How does a small helical protein hold on to a surface made mostly of loops, where charged side chains lie among a few hydrophobic ones? Any polar group it covers gives up water and needs a partner in return. That is the problem at this site on methionine--tRNA ligase from a candidate division WWE3 bacterium.

The target sequence: MTPITKQKPEIDFEDFSKVEIRVGEIIECDYLEGSEKILKLKVDFGDLGLRQILSGIAKHYSPQELLKKKTLFVLNIKPRKILGYESQGMLFAADNQEGRPVFVVPEQNLHNGAEMI

Our starting point, a 67-residue minibinder: QDLEYEMRFLLSLFSDVIDEEFMQEMMRSAREIRAERGGLSVIEIEEIVLERFRARILEAWRRRRAQ

This is the structural model for those sequences.
Amino acid sequence: MTPITKQKPEIDFEDFSKVEIRVGEIIECDYLEGSEKILKLKVDFGDLGLRQILSGIAKHYSPQELLKKKTLFVLNIKPRKILGYESQGMLFAADNQEGRPVFVVPEQNLHNGAEMI
Amino acid sequence: QDLEYEMRFLLSLFSDVIDEEFMQEMMRSAREIRAERGGLSVIEIEEIVLERFRARILEAWRRRRAQ
């Protein structure tokens, strides 16, 4: 018998509509000083401006392969600091069966800051 | 919020830099902060602990990169 995937409880649409998810373009990417597992991203959200976002994906991705990548981010998660660096958002990804985070990207090119509905 | 669980997840992002003894020292600091300063969220405690150990984490990281 394989393990059964647990579902999260149902939510109202009002709860879902509180989450702001947008297309961002990674315009700078470096390792975070103090960790080989954290990347420091500068992400362009168009009219919403630039944000620094920290993501624990360095085990699987180099900074170079992420430059210019357009992918999805959660914007309205509360900011936090890690080793003095502020993170103002969260990279939207799903782990595959090997535990590698896989990005969710626009099917077609979208402008920076385009909102998911 | 479970301080032990959340703190171990955060520290796992530094597992190539800090060993288990170092991690346990940071966990001990987190528990002391919660006991001494009521009303702090888990995230606030995590930030305080990371700041307290920042210099040691960076030194360990620099030594690893020099090899």
């Amino acid at each position: 018998m394989t393990p059964i995937t647990k579902q999260k409880p149902e939510i109202d649409f009002e709860d879902f509509s509180k989450v702001e998810i947008r297309v961002g373009e990674i315009i700078e990417c470096d390792y975070l000083e103090g960790s080989e597992k954290i990347l420091k991203l500068k992400v362009d959200f168009g009219d919403l401006g630039l944000r620094q976002i920290l993501s624990g994906i360095a085990k699987h991705y180099s900074p170079q392969e992420l430059l210019k990548k357009k992918t999805l981010f959660v914007l309205n998660i509360k900011p936090r600091k890690i080793l003095g660096y502020e993170s103002q958002g969260m990279l939207f990804a799903a782990d595959n069966q090997e535990g590698r985070p896989v990005f969710v990207v626009p099917e077609q090119n979208l402008h920076n800051g385009a909102e998911m509905i | 919020q479970d301080l032990e669980y959340e703190m171990r997840f955060l520290l796992s992002l530094f597992s190539d830099v800090i060993d288990e003894e170092f991690m346990q020292e940071m966990m001990r600091s987190a528990r002391e902060i919660r006991a001494e300063r009521g009303g702090l969220s888990v995230i606030e405690i995590e930030e305080i602990v990371l700041e307290r150990f920042r210099a040691r984490i960076l030194e360990a990281w620099r030594r690893r990169r020099a090899q």

Every structure here is computed, and every effect is judged from a modelled interface rather than measured. Each step mutates the incumbent, the best design so far, and is compared with it.

## Step 1: Position 65

We begin in the binder's third helix, changing arginine 65 to proline. The arginine has no steady contact with the target. Predicted binding is reduced, and the variant cannot be placed reliably. Proline lacks the amide hydrogen that a helix uses, so it may disturb the backbone even where no contact is at stake.

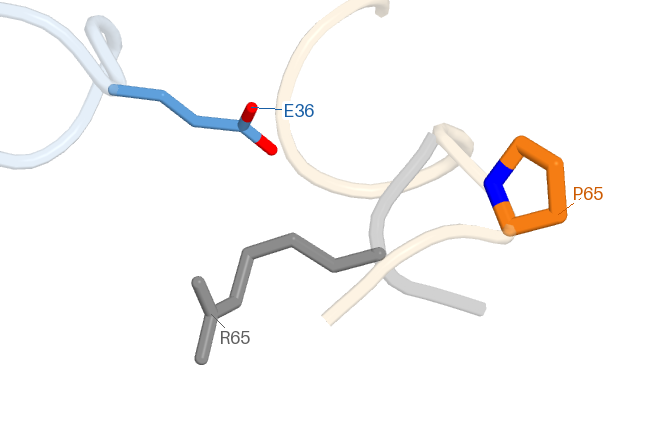
Arginine 65 to proline, overlaid on the earlier pose near target Glu36, with the old side chain gray, the new one orange and target residues blue. In every panel, a dashed line is a polar contact in that particular model; the text counts only contacts that most of the models share.

## Step 2: Positions 16, 47 and 58

Next come aspartate 16 to glutamate, glutamate 47 to phenylalanine and leucine 58 to arginine. Asp16, in a binder loop, sits near the like-charged target Glu36. On helix 3, Glu47 hydrogen-bonds to the backbone of target Lys81, and Leu58 grazes target Glu33 and Gly34.

The combination is predicted to be severely damaging, with no dependable pose. Losing a hydrogen-bonding group while retaining a charge conflict could contribute, but we cannot separate the mutations.

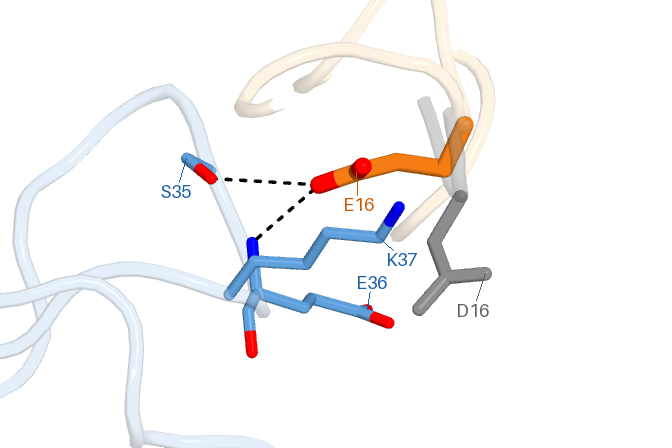
Aspartate 16 to glutamate, beside target Ser35, Glu36 and Lys37.

## Step 3: Position 61

Still on the starting design, we change tryptophan 61 to tyrosine. The tryptophan, on helix 3, rests against target Glu33 and Gly34. Predicted binding is improved, and this becomes the incumbent.

Tyr61 touches target Glu33, Ser35 and Leu83 and hydrogen-bonds to Ser35. Binder Leu58 now reaches target Leu83, and binder Asp16 and Arg64 bond to the target backbone at Glu36 and Gly34, respectively, although helix 1 loses some contact with that loop. The smaller ring probably lets helix 3 settle more snugly.

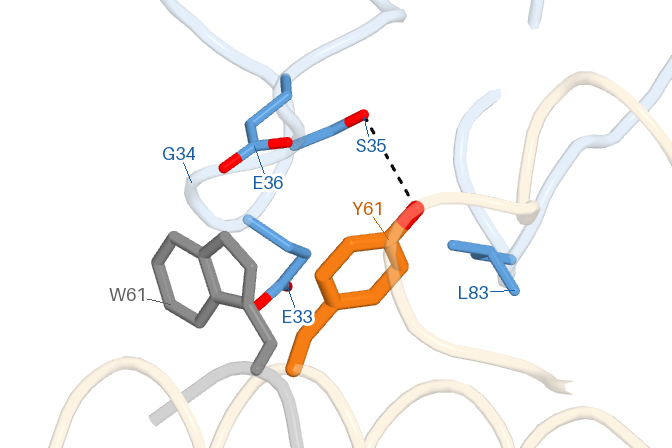
Tryptophan 61 to tyrosine, among target Glu33, Gly34, Ser35, Glu36 and Leu83.

## Step 4: Position 47

Now take glutamate 47 to asparagine. In this incumbent, the glutamate only brushes target Pro79. The mutation is predicted to be damaging. Yet Asn47 bonds to the backbone of target Pro79 and Lys81, and other contacts appear, while binder Tyr61 leaves target Glu33. The contacts do not readily explain this result.

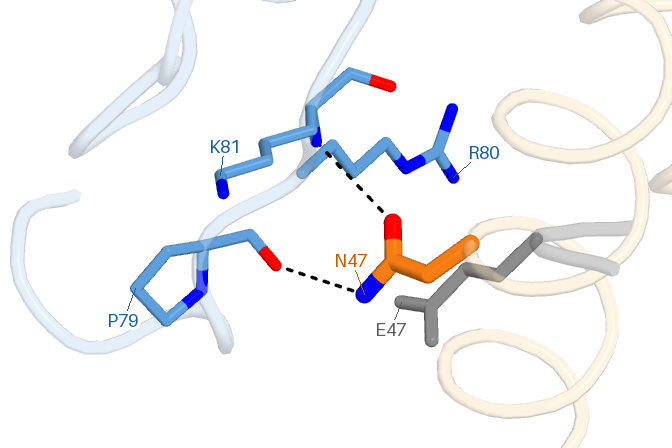
Glutamate 47 to asparagine, near target Pro79, Arg80 and Lys81.

## Step 5: Positions 13, 46 and 61

We combine leucine 13 to isoleucine, glutamate 46 to proline and tyrosine 61 to phenylalanine. Leu13, on helix 1, leans on target Ile38; Glu46, on helix 3, forms a salt bridge with target Arg80; Tyr61 meets target Glu33, Ser35 and Leu83.

Predicted binding is sharply reduced, and no reliable pose emerges. Proline removes a charge and may kink the helix, but the missing hydroxyl or isoleucine's branching could also matter.

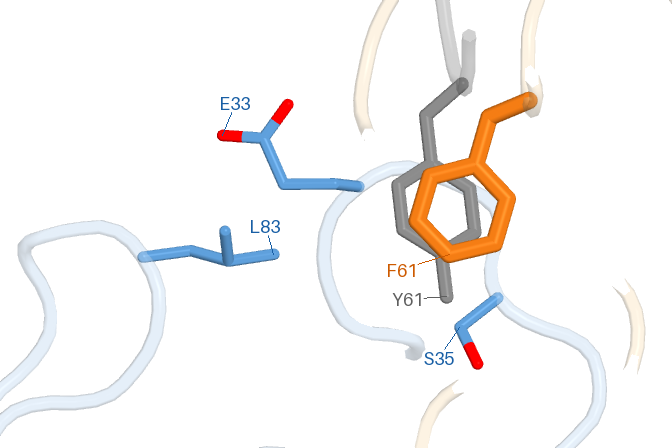
Tyrosine 61 to phenylalanine, with target Glu33, Ser35 and Leu83.

## Step 6: Positions 13, 58 and 64

Here the mutations are leucine 13 to tryptophan, leucine 58 to methionine and arginine 64 to tyrosine. Leu13 contacts target Ile38, and Leu58 target Glu33 and Leu83. Arg64 pairs with target Glu36 and bonds to the Gly34 backbone.

Together they are predicted to be highly damaging, leaving the binder's placement uncertain. Tryptophan may be too bulky here, and tyrosine cannot replace a salt bridge, though neither is tested alone.

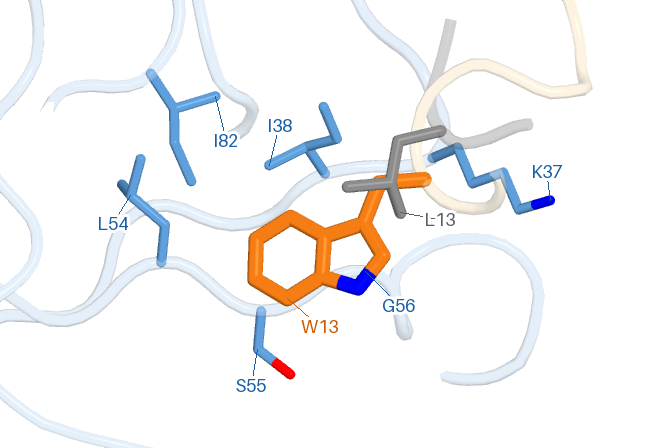
Leucine 13 to tryptophan, near target residues including Lys37, Ile38 and Ile82.

## Step 7: Position 43

Near the start of helix 3, we change isoleucine 43 to tryptophan. The isoleucine scarcely reaches target Arg80. This mutation is predicted to be advantageous, and it joins Tyr61 in the incumbent.

Trp43 lies against target Lys78 and Arg80 and makes a backbone hydrogen bond to the latter. That arginine also gains packing from binder Glu46 and a salt bridge from binder Glu47. A broad aromatic ring suits long, positively charged side chains, and here it may help position the arginine for its other partners.

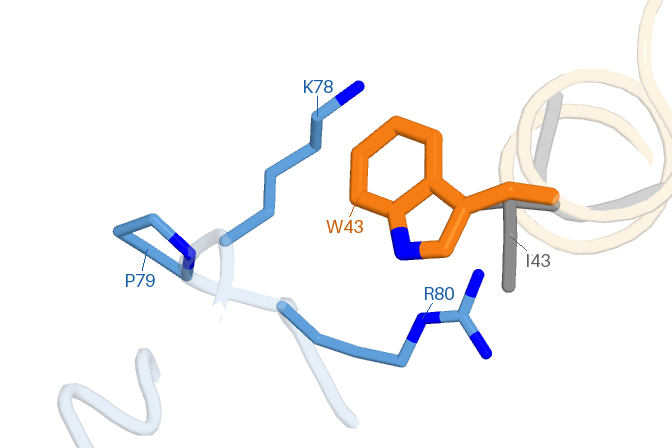
Isoleucine 43 to tryptophan, beside target Lys78, Pro79 and Arg80.

## Step 8: Positions 1, 64 and 65

At the binder's ends, we try glutamine 1 to serine, arginine 64 to lysine and arginine 65 to lysine. Gln1 has no lasting target contact. Arg64 and Arg65 now form salt bridges with target Glu36 and Glu33, respectively, and both bond to that loop's backbone.

Predicted binding is reduced. Lys64 keeps only the salt bridge, Lys65 just skims target Glu36, and Ser1 remains unengaged. Since charge is preserved, arginine's wider hydrogen-bonding group is plausibly what is missed.

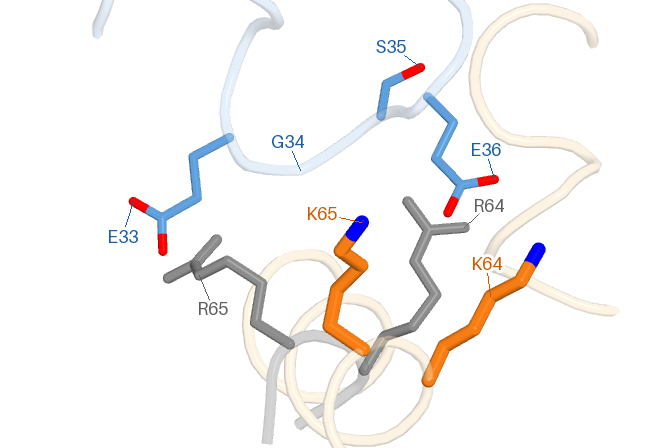
Arginine 64 to lysine and arginine 65 to lysine, along target Glu33 through Glu36.

## Step 9: Position 12

On helix 1, consider serine 12 to aspartate. The serine makes a backbone hydrogen bond to target Lys37. Predicted binding is essentially unchanged, so the incumbent stays. Asp12 keeps that bond and adds a salt bridge to the same lysine, whose benefit may be offset by the cost of shedding water.

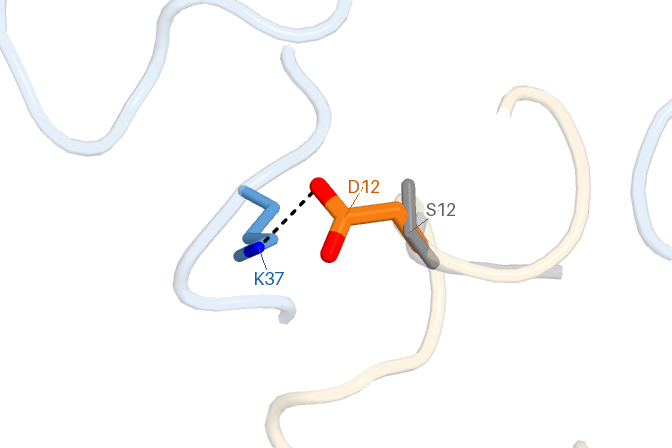
Serine 12 to aspartate, next to target Lys37.

## Step 10: Position 47

We change glutamate 47 to tyrosine, replacing a residue now paired with target Arg80. The prediction is that this is damaging. Tyr47 rests on target Lys81 instead, and Arg80 also loses its hydrogen bond from binder Trp43 and packing from binder Glu46. The ring seems to unsettle the network around that arginine.

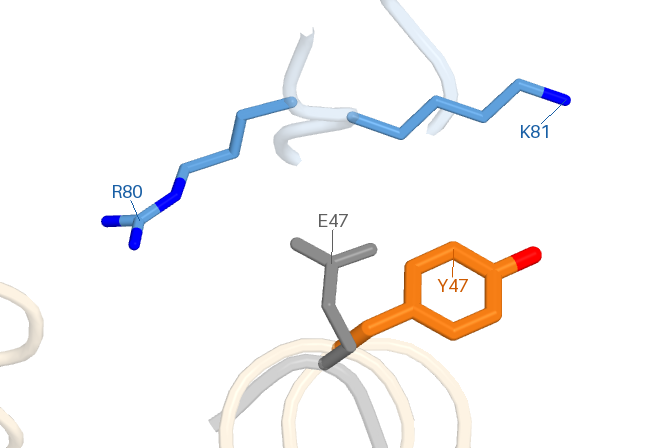
Glutamate 47 to tyrosine, near target Arg80 and Lys81.

## Step 11: Position 61

What about tyrosine 61 to histidine? The tyrosine spans target Glu33, Ser35 and Leu83, bonding to the serine. Predicted binding is greatly reduced. His61 touches only target Gly34, and farther off, binder Trp43 loses its Lys78 contact and Arg80 bond on the target. The smaller, more polar ring probably cannot bridge the two loops, letting the binder shift.

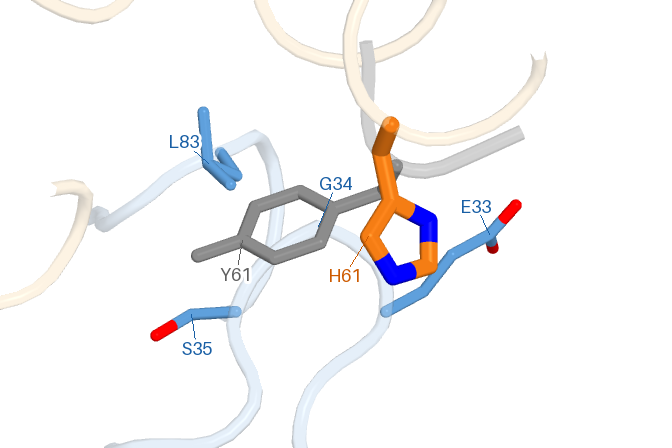
Tyrosine 61 to histidine, with target Glu33, Gly34, Ser35 and Leu83.

## Step 12: Position 58

Next is leucine 58 to isoleucine, where the leucine touches target Glu33 and Leu83. This is predicted to be damaging. Ile58 retains only Leu83, and binder Tyr61 also parts from target Glu33. The two side chains are the same size, so branching nearer the backbone is the likely difficulty.

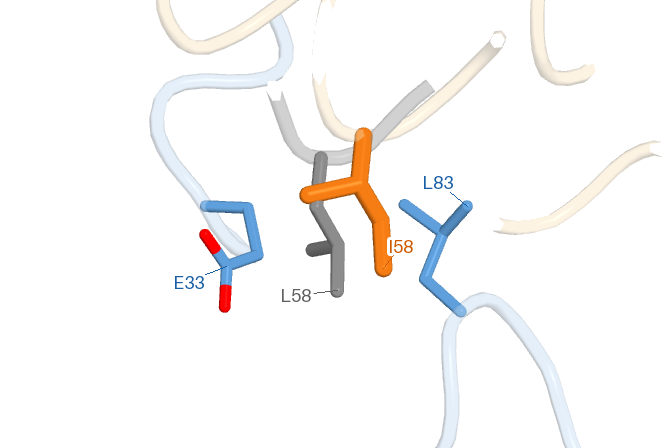
Leucine 58 to isoleucine, with target Glu33 and Leu83.

## Step 13: Positions 10, 46 and 54

We combine leucine 10 to glutamine, glutamate 46 to tryptophan and arginine 54 to serine. Leu10, on helix 1, brushes target Arg80 and Ile82. On helix 3, Glu46 pairs with target Arg80, and Arg54 lies against target Leu83.

Predicted binding is reduced. Ser54 still meets that leucine, but Gln10 and Trp46 only graze target Arg80, which also loses its bonds to binder Trp43 and Glu47. Removing the acid at 46 is a plausible cause, though not an isolated one.

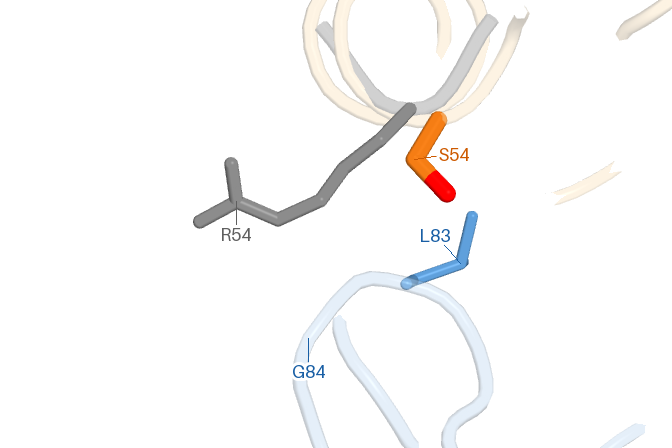
Arginine 54 to serine, beside target Leu83 and Gly84.

## Step 14: Positions 16, 46 and 61

Now come aspartate 16 to threonine, glutamate 46 to methionine and tyrosine 61 to tryptophan. Asp16 bonds to the backbone of target Glu36 despite their like charges, Glu46 pairs with target Arg80, and Tyr61 spans target Glu33, Ser35 and Leu83.

The set is predicted to be very damaging and yields no trustworthy pose. Any relief of repulsion is apparently outweighed, perhaps by the lost salt bridge and the bulkier ring.

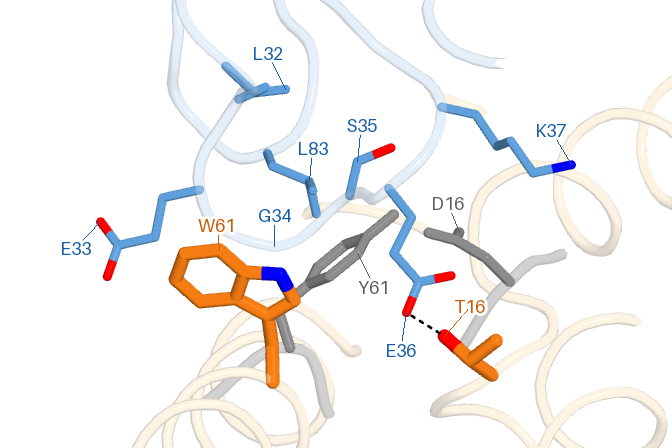
Tyrosine 61 to tryptophan and aspartate 16 to threonine, around target Leu32 through Lys37 and Leu83.

## Step 15: Position 14

At the end of helix 1, we change phenylalanine 14 to valine. The ring nestles against target Ile38, Ile82 and Leu83. There is a large reduction in predicted binding. Val14 reaches only Leu83, and binder Trp43 and Glu46 lose contacts too. Valine is probably too short to cover this hydrophobic patch.

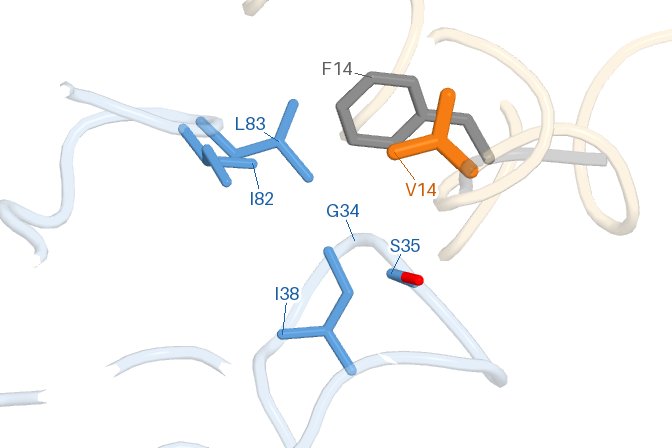
Phenylalanine 14 to valine, near target residues including Ile38, Ile82 and Leu83.

## Step 16: Positions 54, 61 and 64

Along helix 3, we try arginine 54 to isoleucine, tyrosine 61 to asparagine and arginine 64 to threonine. Arg54 touches target Leu83, Tyr61 links that leucine with target Glu33 and Ser35, and Arg64 holds target Gly34 and Glu36.

Predicted binding is steeply reduced, with no credible placement. The shorter side chains at 61 and 64 may fail to reach the loop, although individual effects are unknown.

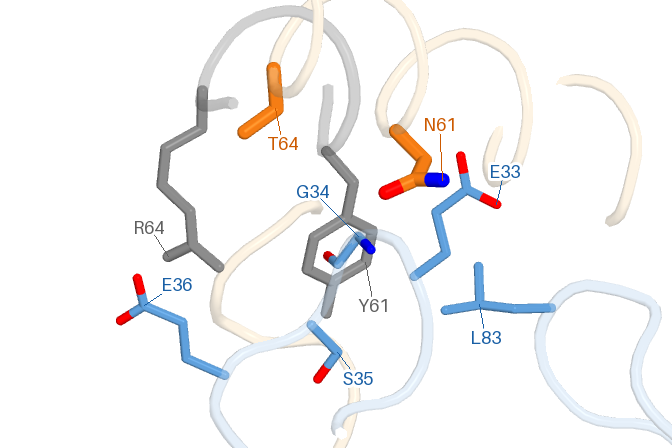
Tyrosine 61 to asparagine and arginine 64 to threonine, by target Glu33 through Glu36 and Leu83.

## Step 17: Positions 12, 47 and 57

We combine serine 12 to aspartate, glutamate 47 to asparagine and isoleucine 57 to leucine. Ser12 bonds to target Lys37, Glu47 pairs with target Arg80, and Ile57, on helix 3, touches target Leu83.

Predicted binding is improved, and all three enter the incumbent. Asp12 adds a salt bridge to the lysine, Asn47 hydrogen-bonds to the arginine, and Leu57 stays against the leucine. Binder Tyr61 loses its bond to target Ser35.

Alone, Asp12 is predicted to be tolerated, and Asn47 damaging in a design lacking Trp43. Leu57 may fit better, or Asn47 may suit its new surroundings; we cannot assign the credit.

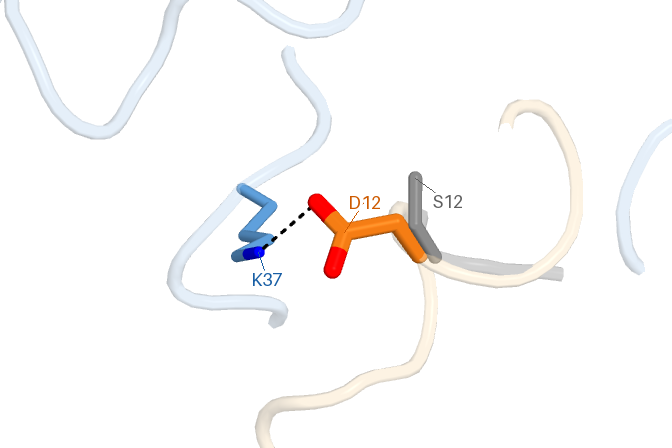
Serine 12 to aspartate, beside target Lys37.

## Step 18: Position 14

We change phenylalanine 14 to leucine, with the ring still against target Ile38, Ile82 and Leu83. The mutation is predicted to be damaging. Leu14 keeps only Leu83, and a new contact there from binder Val17 does not appear to compensate. As with valine, losing both target isoleucines suggests that the ring's reach matters.

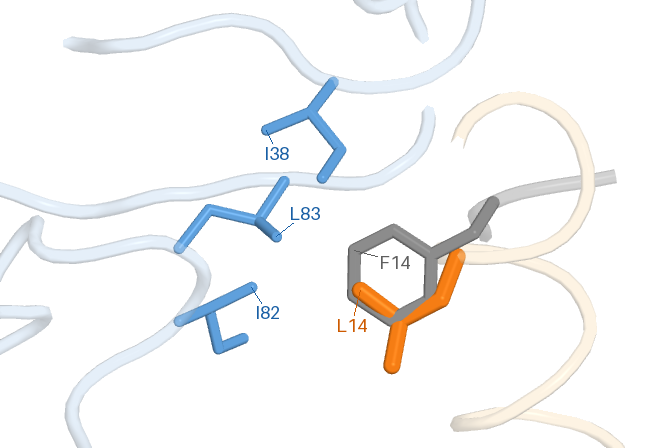
Phenylalanine 14 to leucine, with target Ile38, Ile82 and Leu83.

## What the predictions favor

The best design overall comes from step 17: QDLEYEMRFLLDLFSDVIDEEFMQEMMRSAREIRAERGGLSVWEIENIVLERFRARLLEAYRRRRAQ

It carries Asp12, Trp43, Asn47, Leu57 and Tyr61. Its predicted binding is greatly improved over the start, and its interface is modelled with confidence.

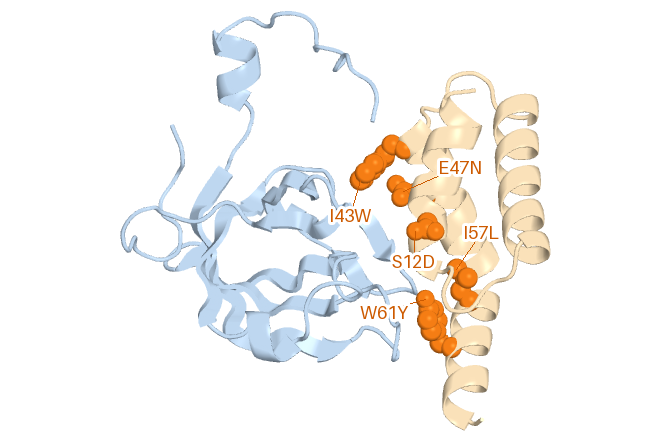
The whole final complex, with the target pale blue, the binder pale orange and side chains that differ from the start as orange spheres.

The predictions favor three aromatic anchors on the binder. Phe14 covers target Ile38, Ile82 and Leu83, and Trp43 lies against target Lys78 and Arg80. Tyr61 bridges target Glu33, Ser35 and Leu83, where its fit may count for more than its hydrogen bond, which the best design lacks. Binder leucines 13, 57 and 58 extend the hydrophobic contact.

Around these anchors, the favored design offers an acid at 46 and a compact polar residue at 47 to target Arg80, and arginines at 64 and 65 to the target's acidic loop. Binder Asp12 pairs with target Lys37, though with no clear predicted gain alone.

The predictions argue against smaller side chains at 14, histidine or tryptophan at 61, isoleucine at 58, aromatic rings at 47 and proline in helix 3. Matching charge or hydrophobicity seems insufficient here: the favored side chains also have the shape to reach their partners while leaving neighboring contacts in place.